# Antibody substitutions against an Asp23/Gls24 family protein

The target is an Asp23/Gls24 family envelope stress response protein from Nocardiopsis.

Target sequence: MNPSRGSSEADASRPDGGAGSADASTGAEEGHRRERTAREIADRVRGLSDVADLSAGAFRTITTFTPGDRIEGVAVREDDVAIGVVLRCGRPIPEVAAEIRALVAPMAPGRRVDVSVEDVVADVPDRA

Starting antibody Fv, numbered sequentially along each chain: VH: EVQLVESGGGLIQPGGSLRLSCAASGFIFYIASFSWVRQAPGKGLEWVSVIDSDSNSLYADSVKGRFTISRDNSKNTLYLQMSSLRAEDTAVYYCARELKSRLIYWGQGTMVTVSS VL: DIQMTQSPFTLSASVGDRVTITCRASQSISNYLNWYQQKPGKAPKLLIYAASSLYSGVPSRFSGSESGTDFTLTISSLQPEDFATYYCQQTESNPPTFGQGTKVEIK

Modelled complex:
């Protein structure tokens, strides 16, 4: 997956835009921010030894779209972050899911983190 | 060893109802997603429905409103409730384990024949 | 719905032949394309996913490729166990649709 590098094409806003104000010019920046957050989350979750791969789920809804591509297995929404994973066999699923939630929570403050375990495999993940 | 075993097929008249079952073993059922795929005699494969681990489901337009996919995690069993059956529903029905939009394990199928 | 058009419907070949099966999508599907093999009286088996990745246990004589909306399954040297029907399936969007199948028969 090739991450987008075109996110800084237009800087029409500042980070401090005022609370409660609707600002149409920040819609594009919000999209770029969610994309960067999703990519960072995907990279960190893939790095966990118990995670074999990411998964968009049976309905492909756990996805973040980028220009020309997509990030499968992470969806950053207004009030939540959804993460779909394929785990390696070994540790109890609830323990690993809690660890993923704890890892991701500081990367998306103010959002609840939902982890969906899509499979447990004994062998090398197919993403390699 | 992964196994998926369909049952409940048979001969039924148009307008009738039938429930297919798919007994699964060899993997953790409650986290898995499943699809039903059918194949009319001498014809190709047609996707019918999918269910995820939270029991959210989608259906092909040809069966929407007539078929219901469901699961019972306590019995490791997937179901397809079929109603208002038509001649064009005649097919072998396969259950399949879905992972990352791939049908990685398939049962051997159960035949449904809808004939007056 | 995305239509998947396979060609040919039937192909006659001898053991050792190089066999090529084509599947065309009615619109862009990126690499979200699976290939399945089905022998008579049996359930299908997954061969290739993501257009070109071999599923576990699939012999290396099978390969997949893509060019735009055209997808190709190739068997480099046909073996007796490869006489079967082959289906493509797109998974870019719901509903995931299959091609109509290509039957590979003994010449």
């Amino acid at each position: 997956m090739n991450p987008s590098r075109g996110s800084s094409e237009a800087d029409a806003s500042r980070p401090d835009g005022g609370a409660g104000s609707a600002d149409a010019s920040t819609g594009a920046e919000e999209g770029h921010r969610r994309e960067r957050t999703a990519r960072e989350i995907a990279d960190r979750v893939r790095g966990l030894s118990d995670v074999a791969d990411l998964s968009a789920g049976a309905f492909r809804t756990i996805t973040t779209f980028t220009p020309g591509d997509r990030i499968e297995g992470v969806a950053v929404r207004e009030d939540d972050v959804a993460i779909g994973v394929v785990l390696r066999c070994g540790r109890p699923i609830p323990e690993v899911a809690a660890e993923i939630r704890a890892l991701v929570a500081p990367m998306a403050p103010g959002r609840r983190v939902d982890v969906s375990v899509e499979d447990v495999v004994a062998d090398v993940p197919d993403r390699a | 060893e992964v196994q998926l075993v369909e049952s409940g097929g048979g001969l039924i008249q148009p307008g009738g109802s039938l429930r297919l079952s798919c007994a699964a073993s060899g993997f953790i059922f409650y986290i898995a997603s499943f699809s039903w795929v059918r194949q009319a005699p001498g014809k190709g494969l047609e996707w019918v429905s999918v269910i995820d681990s939270d029991s959210n489901s989608l259906y092909a337009d040809s069966v929407k409103g007539r078929f219901t996919i469901s699961r019972d995690n306590s019995k490791n069993t997937l179901y397809l409730q079929m109603s208002s059956l038509r001649a064009e529903d005649t097919a072998v029905y396969y259950c399949a384990r879905e992972l990352k939009s791939r049908l990685i394990y398939w049962g051997q199928g159960t035949m449904v024949t809808v004939s007056s | 719905d995305i239509q998947m058009t396979q060609s040919p419907f039937t192909l006659s070949a001898s053991v050792g032949d190089r066999v090529t099966i084509t599947c065309r999508a009615s619109q862009s599907i990126s690499n979200y394309l699976n290939w399945y093999q089905q022998k008579p009286g049996k359930a299908p088996k997954l061969l290739i996913y993501a257009a070109s990745s071999l599923y576990s246990g699939v012999p290396s004589r099978f390969s997949g490729s893509e060019s735009g909306t055209d997808f190709t399954l190739t068997i480099s040297s046909l073996q007796p166990e490869d006489f079967a029907t082959y289906y493509c399936q797109q998974t870019e969007s719901n509903p995931p649709t299959f091609g109509q199948g290509t039957k590979v028969e003994i010449k």

All structures and changes in binding described here are predictions, not measurements.

## Light-chain Tyr32 to His and Glu92 to Gln

In the starting design, our first reference, light-chain Tyr32 lies against target Arg70 and Glu72 and hydrogen-bonds to the latter. Light-chain Glu92 forms a salt bridge with Arg70. In terms of predicted binding, replacing them with His and Gln is a step backward.

The variant cannot be placed reliably, so its contacts are unknown. Gln lacks the charge for a salt bridge and His is shorter than Tyr, but either substitution could be responsible.

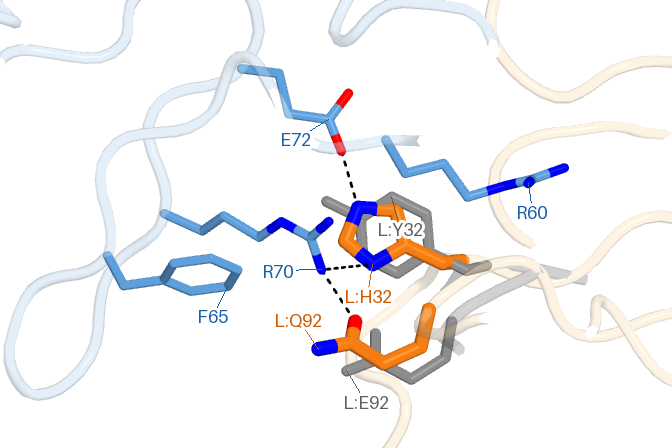
Light-chain Tyr32 to His and Glu92 to Gln, with old side chains gray, new ones orange, and target Arg60, Phe65, Arg70 and Glu72 blue. These views use one predicted model apiece and draw its polar contacts as dashes; the text goes by what most predictions agree on, which may be fewer bonds.

## Heavy-chain Leu58 to Glu and Ser101 to His

Heavy-chain Leu58, in CDR-H2, rests on target Phe59, while Ser101, in CDR-H3, only grazes target Arg60. With Glu and His in their places, predicted binding rises sharply.

His101 lies against target Ala58 and Arg60, whereas Glu58 hardly reaches Phe59. The antibody shifts, letting heavy-chain Arg97 hydrogen-bond to the backbone of target Val120 and heavy-chain Leu99 meet target Val86. The histidine ring plausibly fills space that serine leaves empty, although this trial cannot separate the two substitutions. Both enter the new reference.

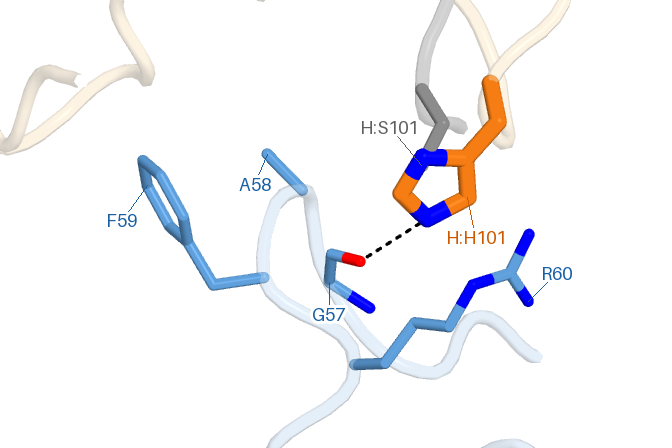
Heavy-chain Ser101 to His, beside target Gly57, Ala58, Phe59 and Arg60.

## Heavy-chain Asn56 to Asp and light-chain Tyr49 to Phe

Heavy-chain Asn56 touches target Phe59, and light-chain Tyr49, a framework residue, brushes target Asp126 and Arg127. Against the reference, the variant with Asp and Phe loses heavily on predicted affinity.

Asp56 still touches Phe59, but Phe49 makes no lasting contact. The pose moves: heavy-chain Glu58 settles on Phe59, while heavy-chain Ile31 leaves target Val117 and light-chain Tyr32 leaves target Arg60. A charge against an aromatic face may be costly, or the missing hydroxyl may matter. Neither substitution is kept.

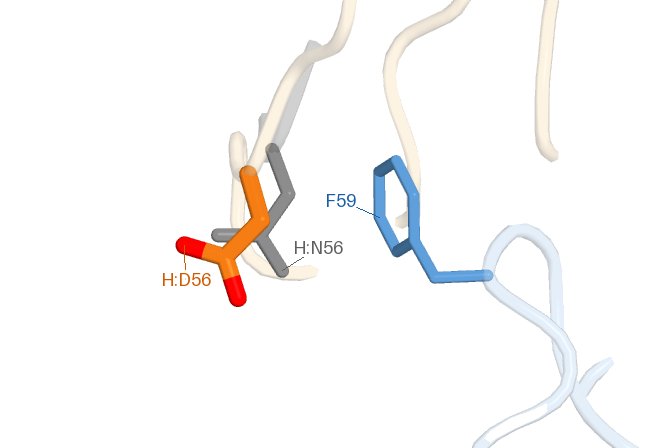
Heavy-chain Asn56 to Asp, beside target Phe59.

## Heavy-chain Asp54 to Asn and Tyr105 to Met

Neither heavy-chain Asp54, in CDR-H2, nor Tyr105, in CDR-H3, touches the target consistently. With Asn and Met there, the antibody is predicted to outperform the reference.

The new residues also stay clear of the target, so contacts do not explain the gain. Both are carried forward.

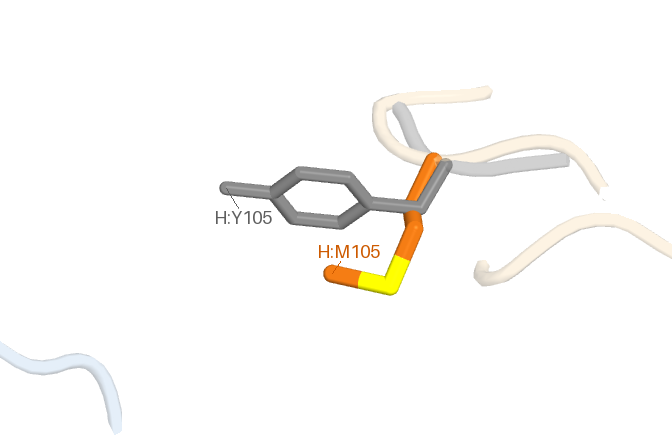
Heavy-chain Tyr105 to Met, with no target residue near enough to draw.

## Heavy-chain Ile31 to Trp and light-chain Glu92 to Phe

Heavy-chain Ile31, in CDR-H1, covers target Val117, Asp119 and Val120. Light-chain Glu92 pairs with target Arg70 and hydrogen-bonds through its backbone to target Arg60. Should they become Trp and Phe, recognition is expected to stay about the same.

Trp31 reaches target Ile93 as well. Phe92 leans on Arg70 but loses both polar links, and heavy-chain Lys100 slips off target Leu54. A gain at one site may cancel a loss at the other. The reference stands.

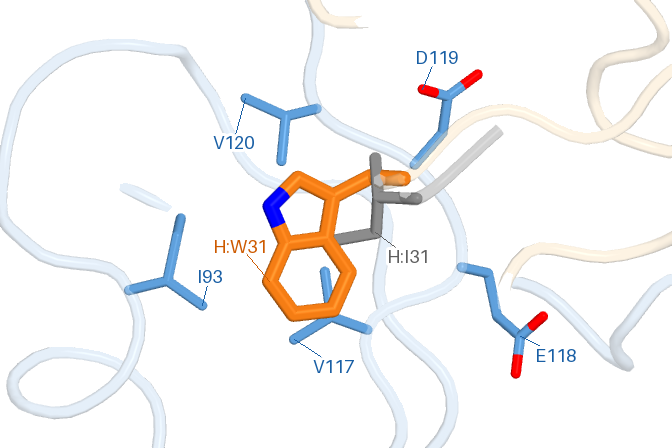
Heavy-chain Ile31 to Trp, beside target Ile93, Val117, Glu118, Asp119 and Val120.

## Heavy-chain Ile31 to Tyr

Here heavy-chain Ile31, still on target Val117, Asp119 and Val120, changes alone. In terms of predicted binding, Tyr is an improvement over the reference.

Tyr31 keeps those contacts and adds Ile93 in the target's helix. A larger ring probably covers this mostly hydrophobic patch more fully, which also fits the reach of Trp. Tyr31 joins the reference.

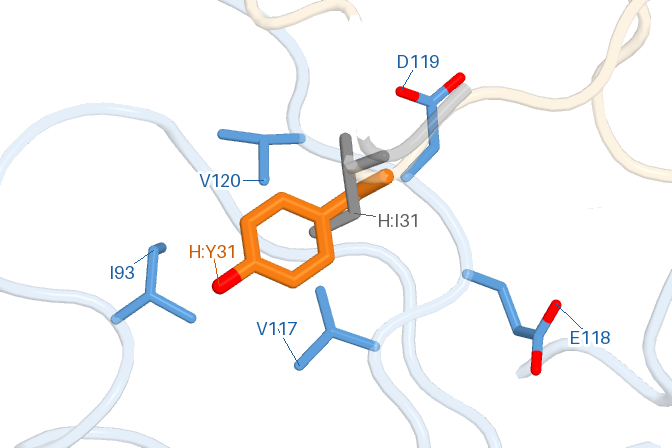
Heavy-chain Ile31 to Tyr, beside target Ile93, Val117, Glu118, Asp119 and Val120.

## Heavy-chain Ser57 to Gln and Glu58 to Leu

Heavy-chain Ser57 and Glu58 both skim target Phe59. Introducing Gln and restoring the original Leu leaves predicted binding flat.

Gln57 remains peripheral. Leu58 rests on Phe59, but heavy-chain Val50 loses its contact with that ring, so one hydrophobic contact seems to replace another. The result also hints that His101 supplies most of the earlier gain with Glu58. The reference is unchanged.

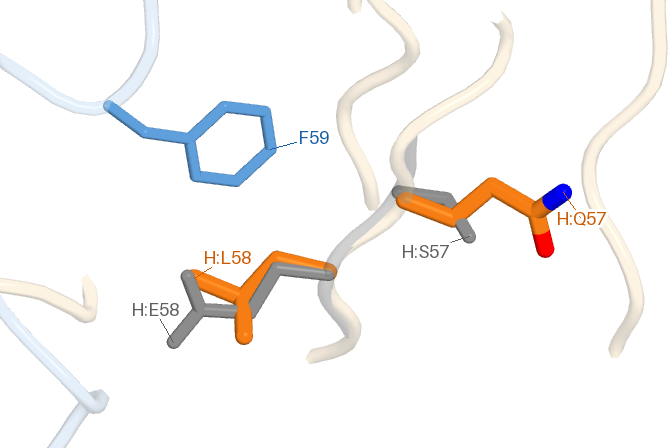
Heavy-chain Glu58 to Leu and Ser57 to Gln near target Phe59, with the old antibody laid onto the new pose.

## Light-chain Thr91 to Asn

Light-chain Thr91, in CDR-L3, hydrogen-bonds to target Arg60 through both backbone and side chain. The Asn variant ties with the reference on predicted affinity.

Asn91 bonds in the same ways, suggesting that either small polar residue serves. Thr stays.

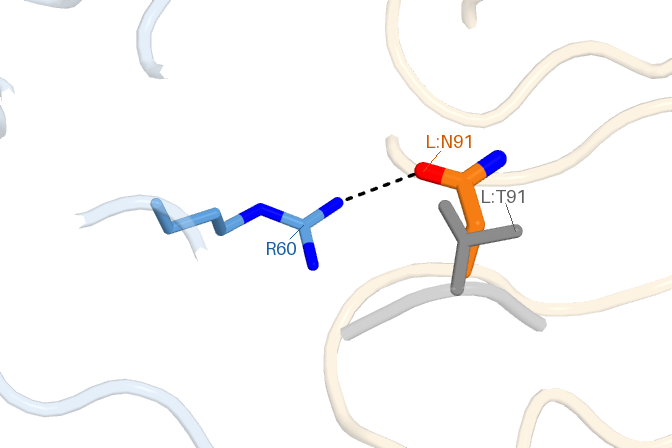
Light-chain Thr91 to Asn, beside target Arg60.

## Heavy-chain Asp52 to Glu

Heavy-chain Asp52, in CDR-H2, sits against target Phe59. Lengthened to Glu, it gives an antibody predicted to underperform the reference.

Glu52 keeps that contact, touches target Ala58 and hydrogen-bonds to its backbone. However, its carboxylate also approaches target Glu118, and repulsion between like charges probably outweighs the new bond. Asp is retained.

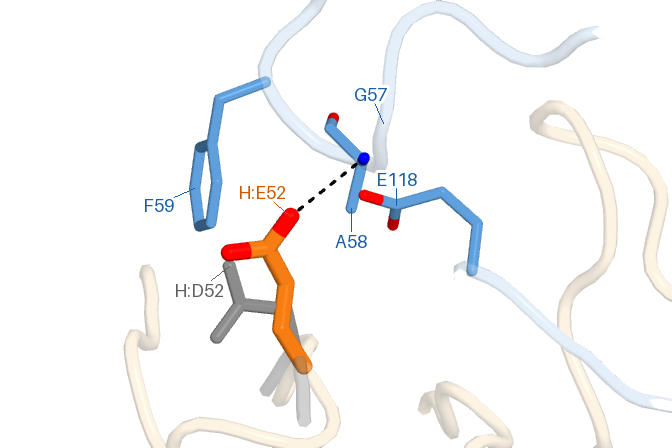
Heavy-chain Asp52 to Glu, beside target Gly57, Ala58, Phe59 and Glu118.

## Heavy-chain Arg97 to Thr and light-chain Tyr32 to Phe

Heavy-chain Arg97 forms a salt bridge with target Asp119 and a hydrogen bond to the Val120 backbone. Light-chain Tyr32 touches target Arg60, Arg70 and Glu72, hydrogen-bonding to the last. Should Thr and Phe replace them, recognition is expected to deteriorate.

Thr97 has no persistent target contact. Phe32 stays on Arg70 and Glu72 but gives up Arg60 and the hydrogen bond. Either loss could account for the decline, and neither substitution is adopted.

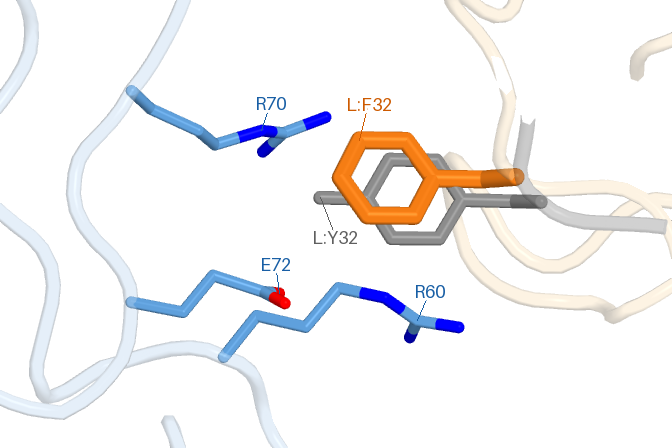
Light-chain Tyr32 to Phe, beside target Arg60, Arg70 and Glu72.

## Heavy-chain Asn56 to Tyr

Heavy-chain Asn56 borders target Phe59. For predicted binding, Tyr is neither a gain nor a loss.

Tyr56 touches the same ring without finding another steady partner, so the position appears to tolerate bulk without rewarding it. Asn remains.

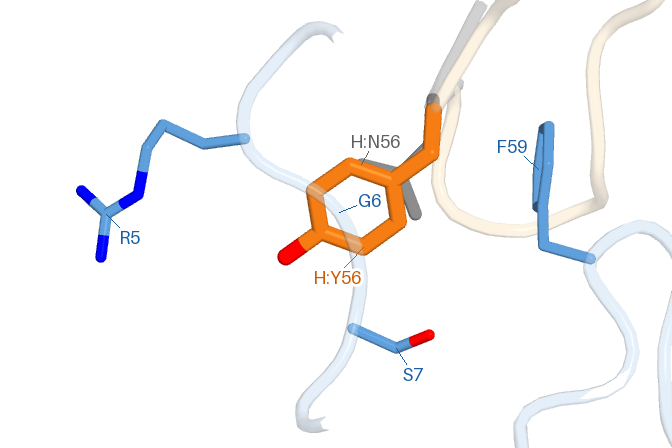
Heavy-chain Asn56 to Tyr, with target Arg5, Gly6, Ser7 and Phe59.

## Heavy-chain Glu58 to Gln

Heavy-chain Glu58 makes only glancing contact with target Phe59. Exchanging it for neutral Gln leaves predicted binding level with the reference.

Gln58 lies more fully against the ring, but neither closer contact nor charge seems to count for much here. Glu stays.

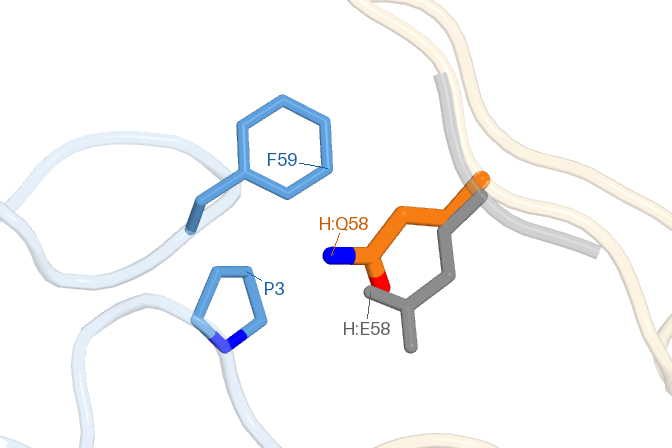
Heavy-chain Glu58 to Gln, with target Pro3 and Phe59.

## Heavy-chain Glu58 to Ile and Arg97 to Asn

Heavy-chain Glu58 skims target Phe59, while Arg97 holds target Asp119 and the Val120 backbone. The variant with Ile and Asn loses badly on predicted affinity.

Ile58 rests on Phe59, and Asn97 scarcely reaches Asp119. The pose shifts, and heavy-chain His101 gains a hydrogen bond to the backbone of target Gly57. Since position 58 tolerates Leu and Gln, losing the arginine's reach and charge is the likelier cause. The reference holds.

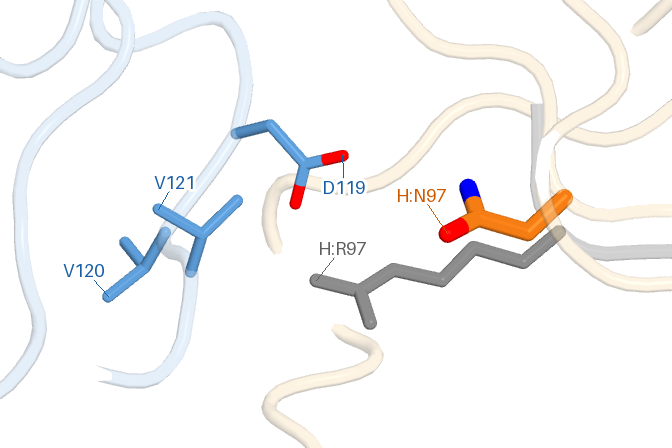
Heavy-chain Arg97 to Asn, beside target Asp119, Val120 and Val121.

## Heavy-chain Tyr31 to Ala and Arg97 to Gly

Heavy-chain Tyr31 spans target Ile93, Val117, Asp119 and Val120, and Arg97 bonds to the last two. With Ala and Gly instead, the antibody is predicted to fall far short of the reference.

No dependable structure of the complex emerges. Removing both large side chains presumably strips away much of the grip on this strand, though their shares are unknown. Neither substitution is kept.

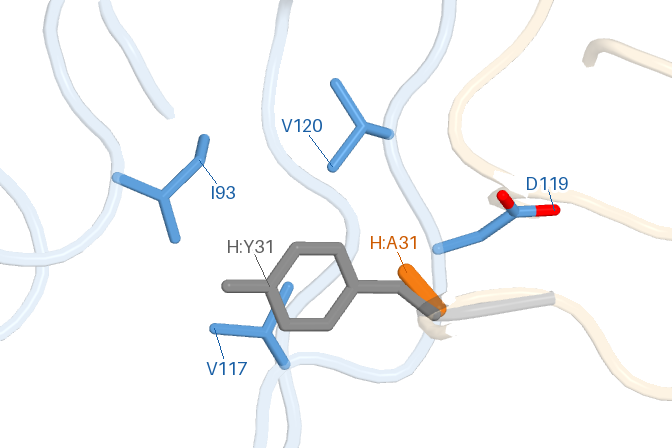
Heavy-chain Tyr31 to Ala near target Ile93, Val117, Asp119 and Val120, with the variant laid onto the earlier design's pose.

## What the predictions favor

The best design carries heavy-chain Ile31 to Tyr, Asp54 to Asn, Leu58 to Glu, Ser101 to His and Tyr105 to Met. Its interface is modelled with confidence, and its predicted binding is far better than the starting design's.

Final sequence: VH: EVQLVESGGGLIQPGGSLRLSCAASGFIFYYASFSWVRQAPGKGLEWVSVIDSNSNSEYADSVKGRFTISRDNSKNTLYLQMSSLRAEDTAVYYCARELKHRLIMWGQGTMVTVSS VL: DIQMTQSPFTLSASVGDRVTITCRASQSISNYLNWYQQKPGKAPKLLIYAASSLYSGVPSRFSGSESGTDFTLTISSLQPEDFATYYCQQTESNPPTFGQGTKVEIK

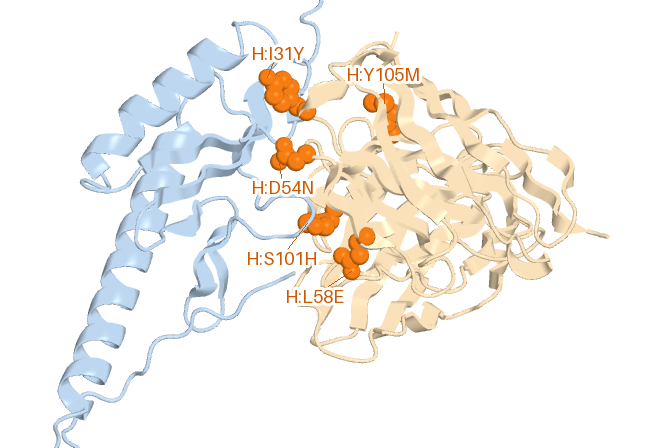
The final complex, with the target pale blue, the antibody pale orange and side chains that differ from the start as orange spheres.

Around target Ile93 and Val117 to Val120, the predictions favor an aromatic ring at heavy-chain 31 and a long, positive arginine at 97, flanked by hydrophobic Ile28 and Leu99. Every variant lacking Arg97 fares worse, though each carries a second substitution.

At the target's Ala58 to Arg60 loop, they favor heavy-chain His101, which in the final model touches and hydrogen-bonds to both Ala58 and Arg60, with a small polar residue at light-chain 91. Charged target residues have matching partners worth keeping: heavy-chain Lys100 for Asp53, light-chain Glu92 for Arg70, and the light-chain Tyr32 hydroxyl for Glu72.

Around target Phe59, heavy-chain 56 and 58 accept several side chains, and extra packing brings no predicted benefit. The predictions argue against extending an acid from heavy-chain 52 toward target Glu118, combining heavy-chain Asp56 with light-chain Phe49, and shortening the side chains that reach target Asp119 and Val120.